The surface we are looking at belongs to a bleomycin resistance protein from Halobacteriales. It takes in helices, the strands beside them and their connecting loops, and a helical minibinder of 72 residues is meant to cover it.

Here is the target, which may be one domain of the full protein: MEWAPLTPELLVTDYQKSFSFYVETLDFTAEYTREDPLFAYLSVEGAQLMIEERTGSEWWVTSEINHPYGRGVNFQITVDAIDPYANRLKNDGYQLFKGIQEEWYQVDEGESGNRQFLIQDPDGYLLRFMEHIGTR

And here is the starting binder: NDAKRSARRLFRTFLRMAAGLPPSIRAEFSEKQEKLFKKVMESGSEEDYEKFKALFRKFLRRAFEARRERRQ

A model of the two together, with the target as the first chain:
Amino acid sequence: MEWAPLTPELLVTDYQKSFSFYVETLDFTAEYTREDPLFAYLSVEGAQLMIEERTGSEWWVTSEINHPYGRGVNFQITVDAIDPYANRLKNDGYQLFKGIQEEWYQVDEGESGNRQFLIQDPDGYLLRFMEHIGTR
Amino acid sequence: NDAKRSARRLFRTFLRMAAGLPPSIRAEFSEKQEKLFKKVMESGSEEDYEKFKALFRKFLRRAFEARRERRQ
Repeated sequence: MEWAPLTPELLVTDYQKSFSFYVETLDFTAEYTREDPLFAYLSVEGAQLMIEERTGSEWWVTSEINHPYGRGVNFQITVDAIDPYANRLKNDGYQLFKGIQEEWYQVDEGESGNRQFLIQDPDGYLLRFMEHIGTR
Repeated sequence: NDAKRSARRLFRTFLRMAAGLPPSIRAEFSEKQEKLFKKVMESGSEEDYEKFKALFRKFLRRAFEARRERRQ
């Protein structure tokens, strides 16, 4: 696997719940894990992020963290097809933050299209699953 | 096939996690998980994948229980 040069690390309040959300429901691969604190490096279709158990001893926490986590940020995850991910989320009882929408926007002499949906993870981190649908 | 693709990803995760756990836990799950993995790869069915995933869920609960026991 080619390691991404930018990889977000997310503090999570319930590691087991978050691990199940990403790995079991959303089909991420745990490329490696650590303990003390619990940690996973996760990937799906080349997209990469990390989750780490919040212990209160983190050297990289810049200020007080309150629910929902990740305010003002979203993580776009480009996949070949979004429907399998949306279906798994629905089947496991999750509600999408925003349902599937198709959007077209101007690029050069034409338009480029995508389909996307948004889902919050257990701590509120906003994921945006997106697929390219072509140009016209 | 979606079921086969998902099973490959989840089985890879299982193998990596199991390698870092006590041998007794690894022995409890490894043969069973591999058997169900092979069934998904043969059938490609969502039904077989759900059985495979259910066993993985049990494995996760056991793995986290073992961690809590070690931290005492």

Every structure and effect I describe comes from computational prediction, and none is measured. Each step makes one substitution in the best binder so far, which I call the reference. At the outset that is the starting design, for which no binding position can be predicted reliably.

We begin with K53R, in the binder's third helix. With the starting pose so uncertain, Lys53 has no partners we can name. So, the variant versus the reference: it is predicted to bind far more tightly, and it becomes the new reference. Arg53 lies against the target's Glu24, hydrogen bonds to its backbone and forms salt bridges with both Glu24 and Asp92, despite the target's positive Arg88 nearby. Lysine carries the same charge, so the advantage probably comes from arginine's broad guanidinium group, which can engage several oxygens at once.

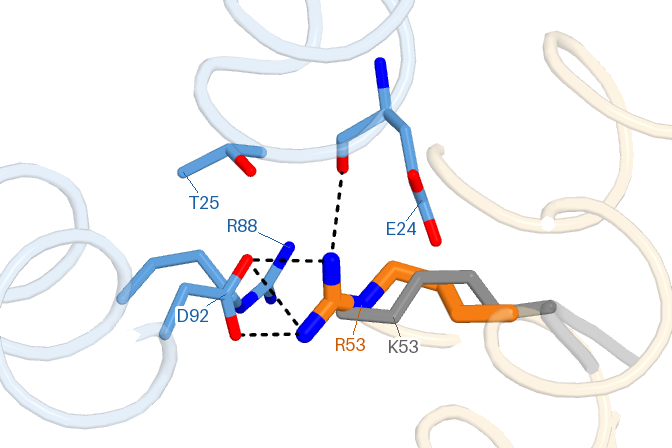
K53R beside the target's Glu24, Thr25, Arg88 and Asp92, with the old side chain gray, the new one orange and target residues blue. The close-ups each come from a single predicted structure, whose polar contacts are dashed; the text goes by what most predictions agree on, which may be fewer bonds.

One helical turn along comes R57M. The binder's Arg57 also rests on the target's Glu24 and pairs with its charge. If R57M goes ahead, the reference will be by far the better predicted binder, so we keep Arg57. The variant has no dependable pose. Methionine is long and flexible, but it offers a carboxylate no good polar partner, and that may be what is missing.

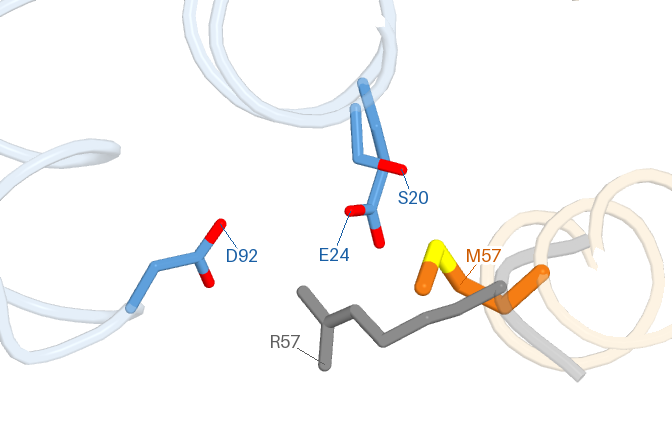
R57M with the target's Ser20, Glu24 and Asp92.

R57L replaces the same arginine, the one paired with the target's Glu24, with a branched hydrocarbon that favors helices. Predicted affinity following R57L turns out far lower, and the reference stands. Again the binder cannot be placed with confidence. Two different nonpolar residues now suggest that this position needs a polar group facing the acid.

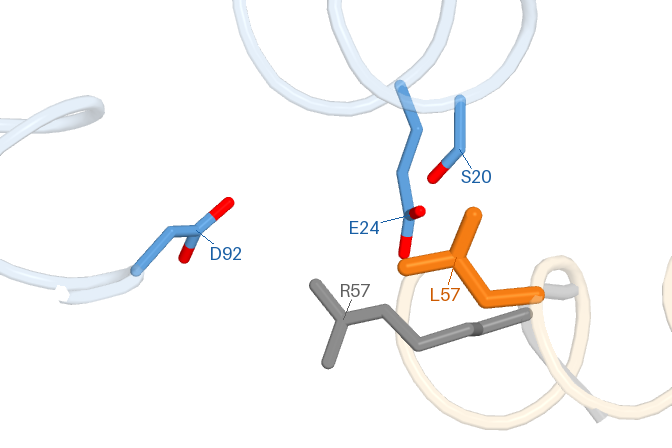
R57L laid onto the earlier design's pose, with the target's Ser20, Glu24 and Asp92.

Next is E50K, a charge reversal in the third helix. The binder's Glu50 makes a salt bridge with the target's Arg88, while sitting close to the target's negative Asp92. Swapped into the reference, E50K severely impairs predicted binding, and we leave it behind. No trustworthy pose remains. A plausible reading is that lysine turns an attraction to Arg88 into a repulsion, outweighing any relief near Asp92.

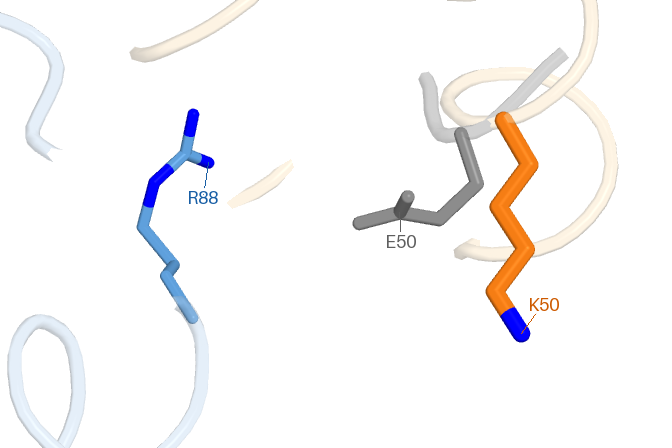
E50K with the target's Arg88.

E46R reverses another charge in that helix, where the binder's Glu46 also pairs with the target's Arg88. The predicted change in binding is a large decrease, so Glu46 stays. Arg46 only grazes the target's Asn91, and the binder's Glu50 loses its own bridge to Arg88. A new hydrogen bond from the binder's Arg16 to the backbone of the target's Glu31 does not make up for it. This pose seems to tolerate added positive charge near Arg88 poorly.

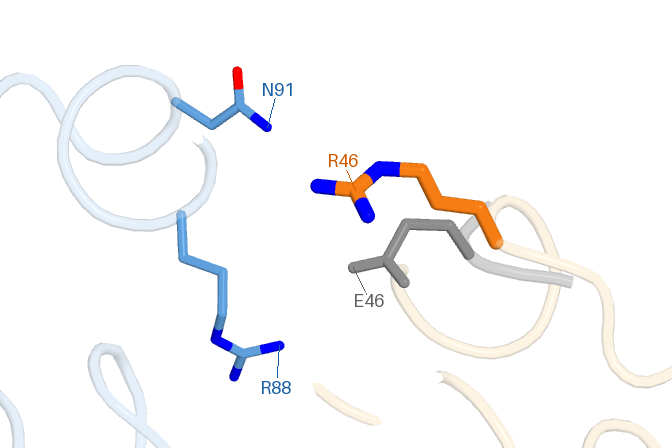
E46R with the target's Arg88 and Asn91.

We return to binder position 53 with R53Q. The arginine there grips the target's Glu24 by both side chain and backbone, and reaches the target's Asp92. R53Q, compared with the reference, is predicted to reduce affinity sharply, and it is set aside. The pose becomes uncertain. Glutamine can donate hydrogen bonds, but it is shorter and neutral, and presumably cannot hold the two acids together.

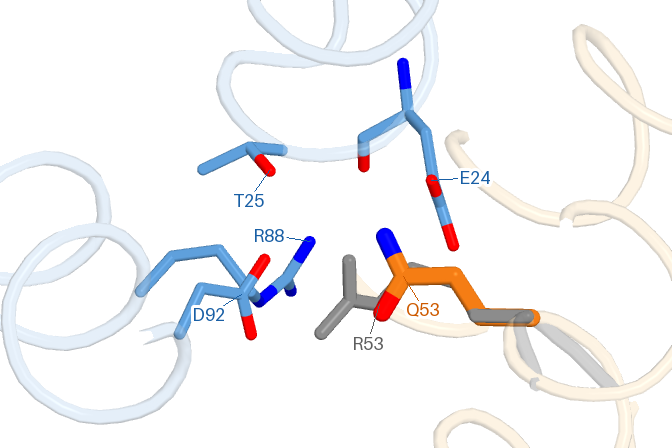
R53Q laid onto the earlier design's pose, with the target's Glu24, Thr25, Arg88 and Asp92.

R53H puts an imidazole ring in place of that same bridge between the target's Glu24 and Asp92. Set against the reference, the variant is predicted to bind far more weakly, so the arginine remains. His53 still touches Glu24 and bonds to its backbone, but both salt bridges go and the binder shifts. Its first helix picks up the target's Asp80, Tyr85 and Val23, while its contacts with the target's Ala30 backbone and Arg88 are lost. The backbone bond alone apparently cannot hold the pose.

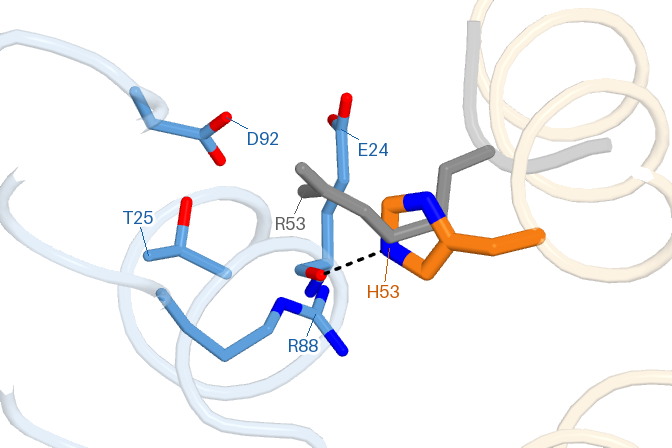
R53H with the target's Glu24, Thr25, Arg88 and Asp92.

Now to the binder's first helix, and M17S. Met17 sits against the aromatic ring of the target's Phe19. If M17S goes ahead, the reference will be much the stronger binder in the prediction, so we retain methionine. Ser17 makes no lasting contact with the target. A small polar side chain probably leaves this hydrophobic spot uncovered, and serine is also a poorer helix former.

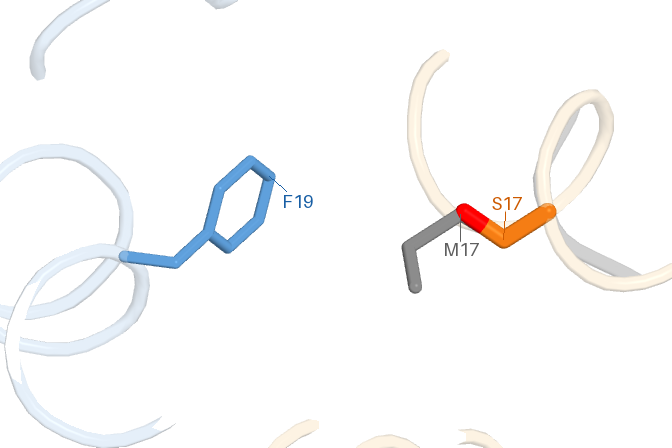
M17S with the target's Phe19.

R53D exchanges the binder arginine that pairs with the target's Glu24 and Asp92 for a short acid. Modelled affinity following R53D comes out far lower, and the reference is unchanged. There is no reliable pose to inspect, but aspartate would likely be repelled by both acids, even with the target's Arg88 close by. Of the five residues seen here, arginine is clearly favored.

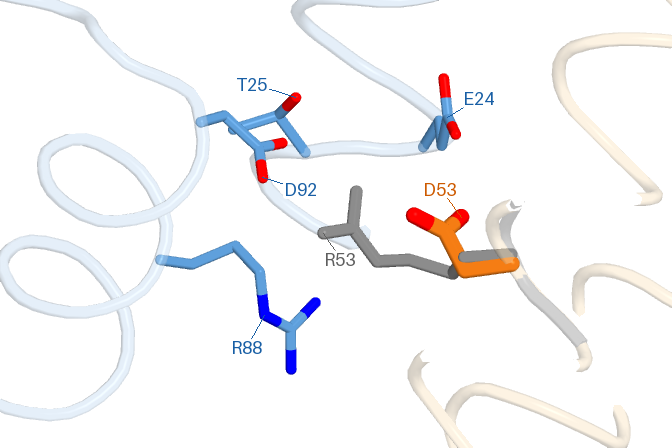
R53D laid onto the earlier design's pose, with the target's Glu24, Thr25, Arg88 and Asp92.

R70A trims a side chain near the end of the third helix, where the binder's Arg70 just brushes the target's Glu35. Swapped into the reference, it impairs predicted binding, and we do not keep it. Ala70 has no steady partner. The binder's Phe64 loses the target's Leu38, and its Arg67 loses the target's Asp36, although its Thr13 and Arg16 gain contacts around the target's Val23, Ala30 and Glu31. The faint original contact hardly explains the cost; perhaps the arginine helps hold this end near the acidic loop.

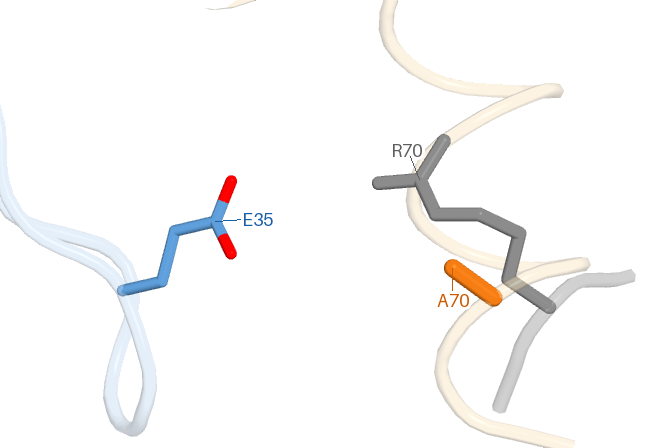
R70A with the target's Glu35.

R16V is in the first helix, where the binder's Arg16 hydrogen bonds to the backbone of the target's Ala30. The computed change in binding is an increase, and this variant becomes the reference. Val16 packs against the target's Glu31. The binder's Arg12 now meets the target's Thr29, and its Arg9 leaves the target's Asp27 salt bridge for bonds to Glu45 and Tyr85. A compact side chain may let the helix settle better against the strand. Notice that the binder's Glu46 and Glu50 both lose their bridges to the target's Arg88, so those bridges are dispensable in this arrangement.

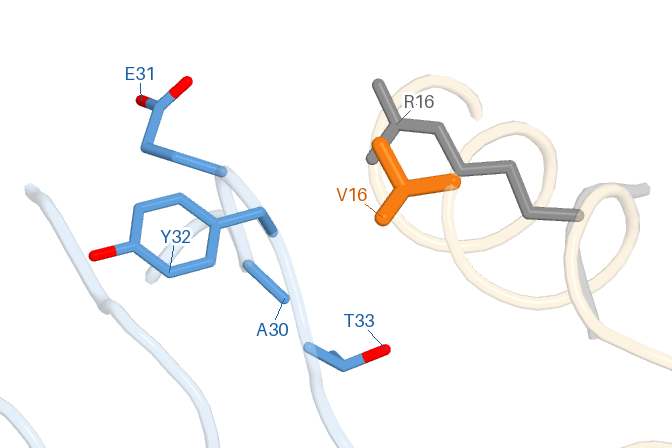
R16V with the target's Ala30, Glu31, Tyr32 and Thr33.

In the same helix we try L10K. The binder's Leu10 makes only glancing contact with the target's Val23. L10K, compared with the reference, is predicted to enhance affinity, and we carry it forward. Lys10 lies along the target's Glu24, bonds to its backbone and forms a salt bridge with the target's Asp27. The binder's Asp2 also pairs with the target's Arg88, which is now near the binder's Arg9 instead of Arg53, and Arg53 firms up its bridge to Glu24. An underused hydrophobic residue seems to have given way to one that suits the acidic surroundings.

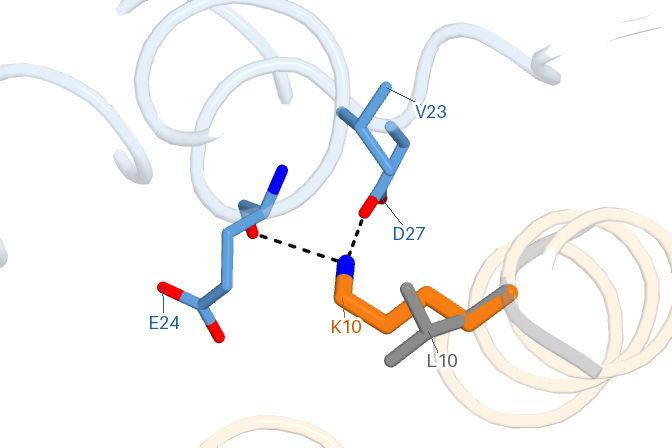
L10K with the target's Val23, Glu24 and Asp27.

M17V revisits the binder methionine that covers the target's Phe19. So, the variant versus the reference: they are predicted to bind about equally, and we stay with Met17. Valine only skims the ring, and the binder's Arg57 stops packing on the target's Glu24. Taken with serine, this suggests that nonpolar character matters more than length, although serine was tested in an earlier reference.

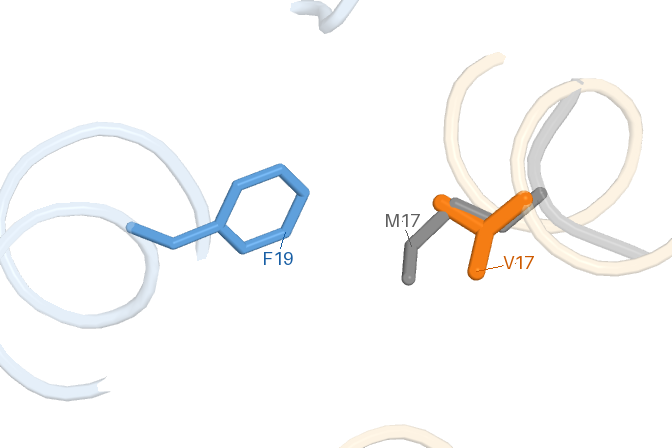
M17V with the target's Phe19.

F64L is in the third helix, where the binder's Phe64 nestles against the target's Tyr15, Gln16 and Phe19. If F64L goes ahead, the reference is expected to be the better binder, so phenylalanine stays. Leu64 touches the same three residues, and the binder's Arg67 even gains a hydrogen bond to the target's Thr33. The contacts alone do not explain the loss, though a broad ring may fill this aromatic patch more completely.

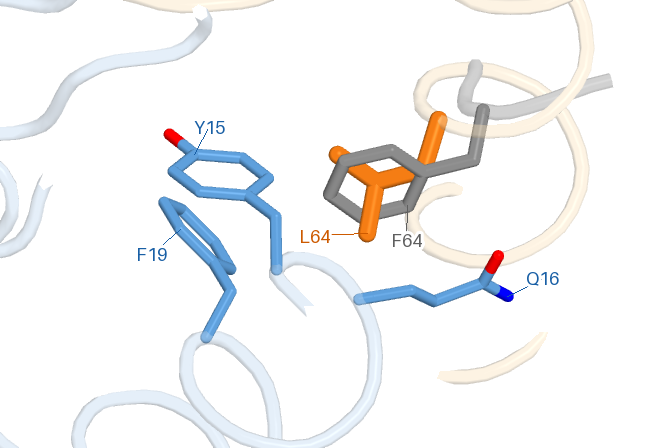
F64L with the target's Tyr15, Gln16 and Phe19.

V16R restores the original residue at binder position 16, now with Lys10 present. Val16 currently packs on the target's Glu31 and Tyr32. Predicted affinity following V16R turns out lower, and valine is kept. Arg16 packs on Glu31, bonds to its backbone and forms a salt bridge with it, but the Tyr32 contact goes, and the binder's Thr13 comes off the target's Phe19. Close packing here appears to be worth more than added polar bonds.

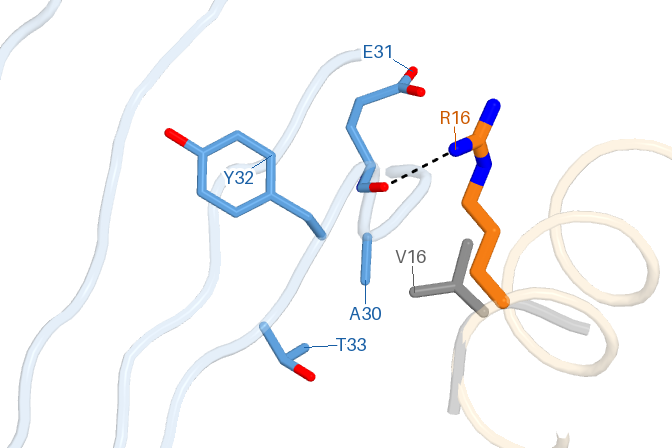
V16R with the target's Ala30, Glu31, Tyr32 and Thr33.

Then R67I, in the third helix. The binder's Arg67 lies against the target's Glu35 and forms a salt bridge with it. Swapped into the reference, R67I boosts predicted binding, and the variant takes over as reference. Ile67 still packs on Glu35 and also reaches the target's Leu38. Covering that leucine probably repays the loss of a salt bridge, which is often worth little when exposed to water.

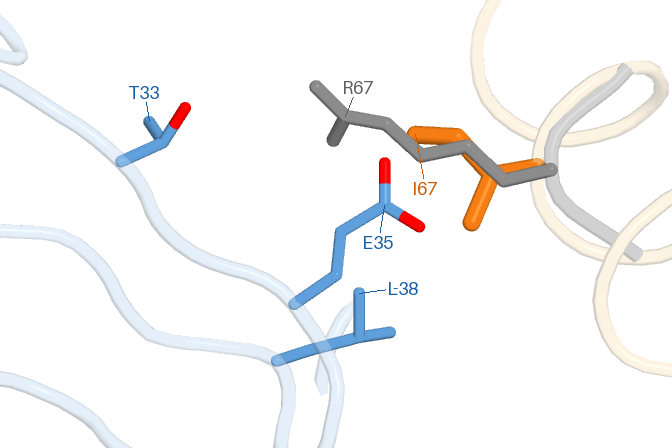
R67I with the target's Thr33, Glu35 and Leu38.

R57H goes back to the binder's Arg57, which packs on the target's Glu24 and pairs with its charge. The predicted change in binding is essentially none, so the reference keeps arginine. His57 packs on Glu24 and hydrogen bonds to it. The binder's Arg53 lets go of Glu24, while its Lys10 gains a bond to the backbone of the target's Val23. A hydrogen bond donor may be enough here, which fits methionine and leucine, though the interface has also changed since those steps.

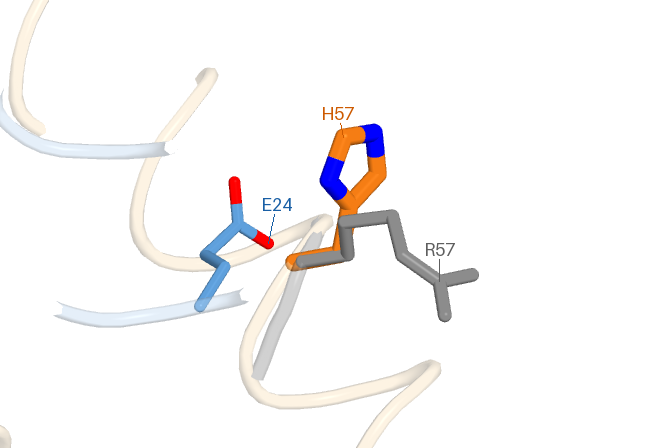
R57H with the target's Glu24.

In the first helix we have R9K. The binder's Arg9 packs on the target's Asp27, bridges to Glu45, hydrogen bonds to Tyr85 and sits near the like charge of Arg88. R9K, compared with the reference, is predicted to roughly preserve affinity, and Arg9 stays. Lys9 keeps only the packing on Asp27. Either the lost bonds contribute little, or easing the repulsion from Arg88 offsets them.

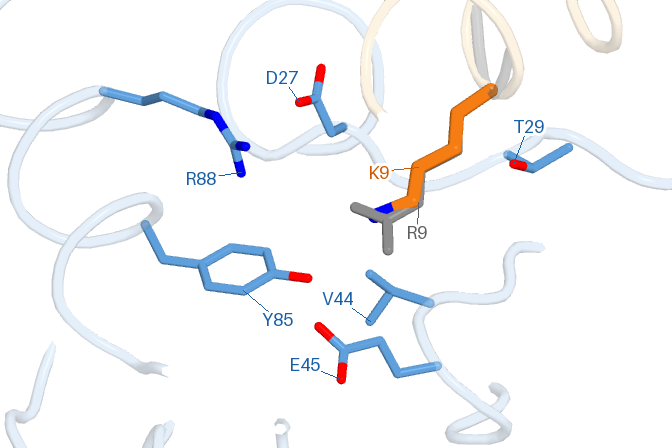
R9K with the target's Asp27, Thr29, Val44, Glu45, Tyr85 and Arg88.

The best design overall carries K53R, R16V, L10K and R67I. It has a confidently modelled interface and is predicted to bind far better than the starting design.

Its sequence is: NDAKRSARRKFRTFLVMAAGLPPSIRAEFSEKQEKLFKKVMESGSEEDYEKFRALFRKFLRRAFEAIRERRQ

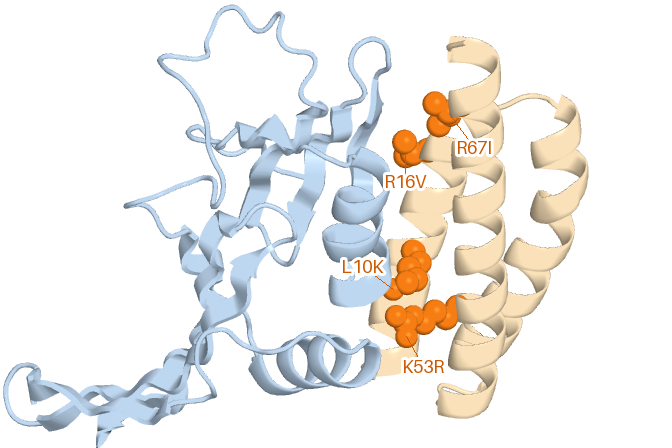
The final complex, with the target pale blue, the binder pale orange and the side chains that differ from the start as orange spheres.

What, then, does this target want? The predictions favor two helices that surround its Glu24 with polar, mostly positive side chains. That means arginine at binder position 53, reaching the target's Asp92; lysine at 10, reaching the target's Asp27; and a donor such as arginine or histidine at 57.

Alongside these, they favor a nonpolar face. The binder's Phe64 and a hydrophobic residue at 17 cover the target's Phe19, helped by the binder's Thr13 and Leu60, which were never varied. Valine at binder position 16 fits the strand at the target's Glu31 and Tyr32, and isoleucine at 67 covers the target's Leu38. Arginine is worth keeping at binder position 70, beside the target's Glu35, while position 9 accepts arginine or lysine.

On the binder, the predictions argue against shorter or acidic residues at 53, nonpolar ones at 57, serine at 17, leucine at 64 and, at least in the earlier pose, positive charge at 46 or 50. They also caution against prizing every salt bridge, since at positions 16 and 67 they prefer a well-placed nonpolar side chain.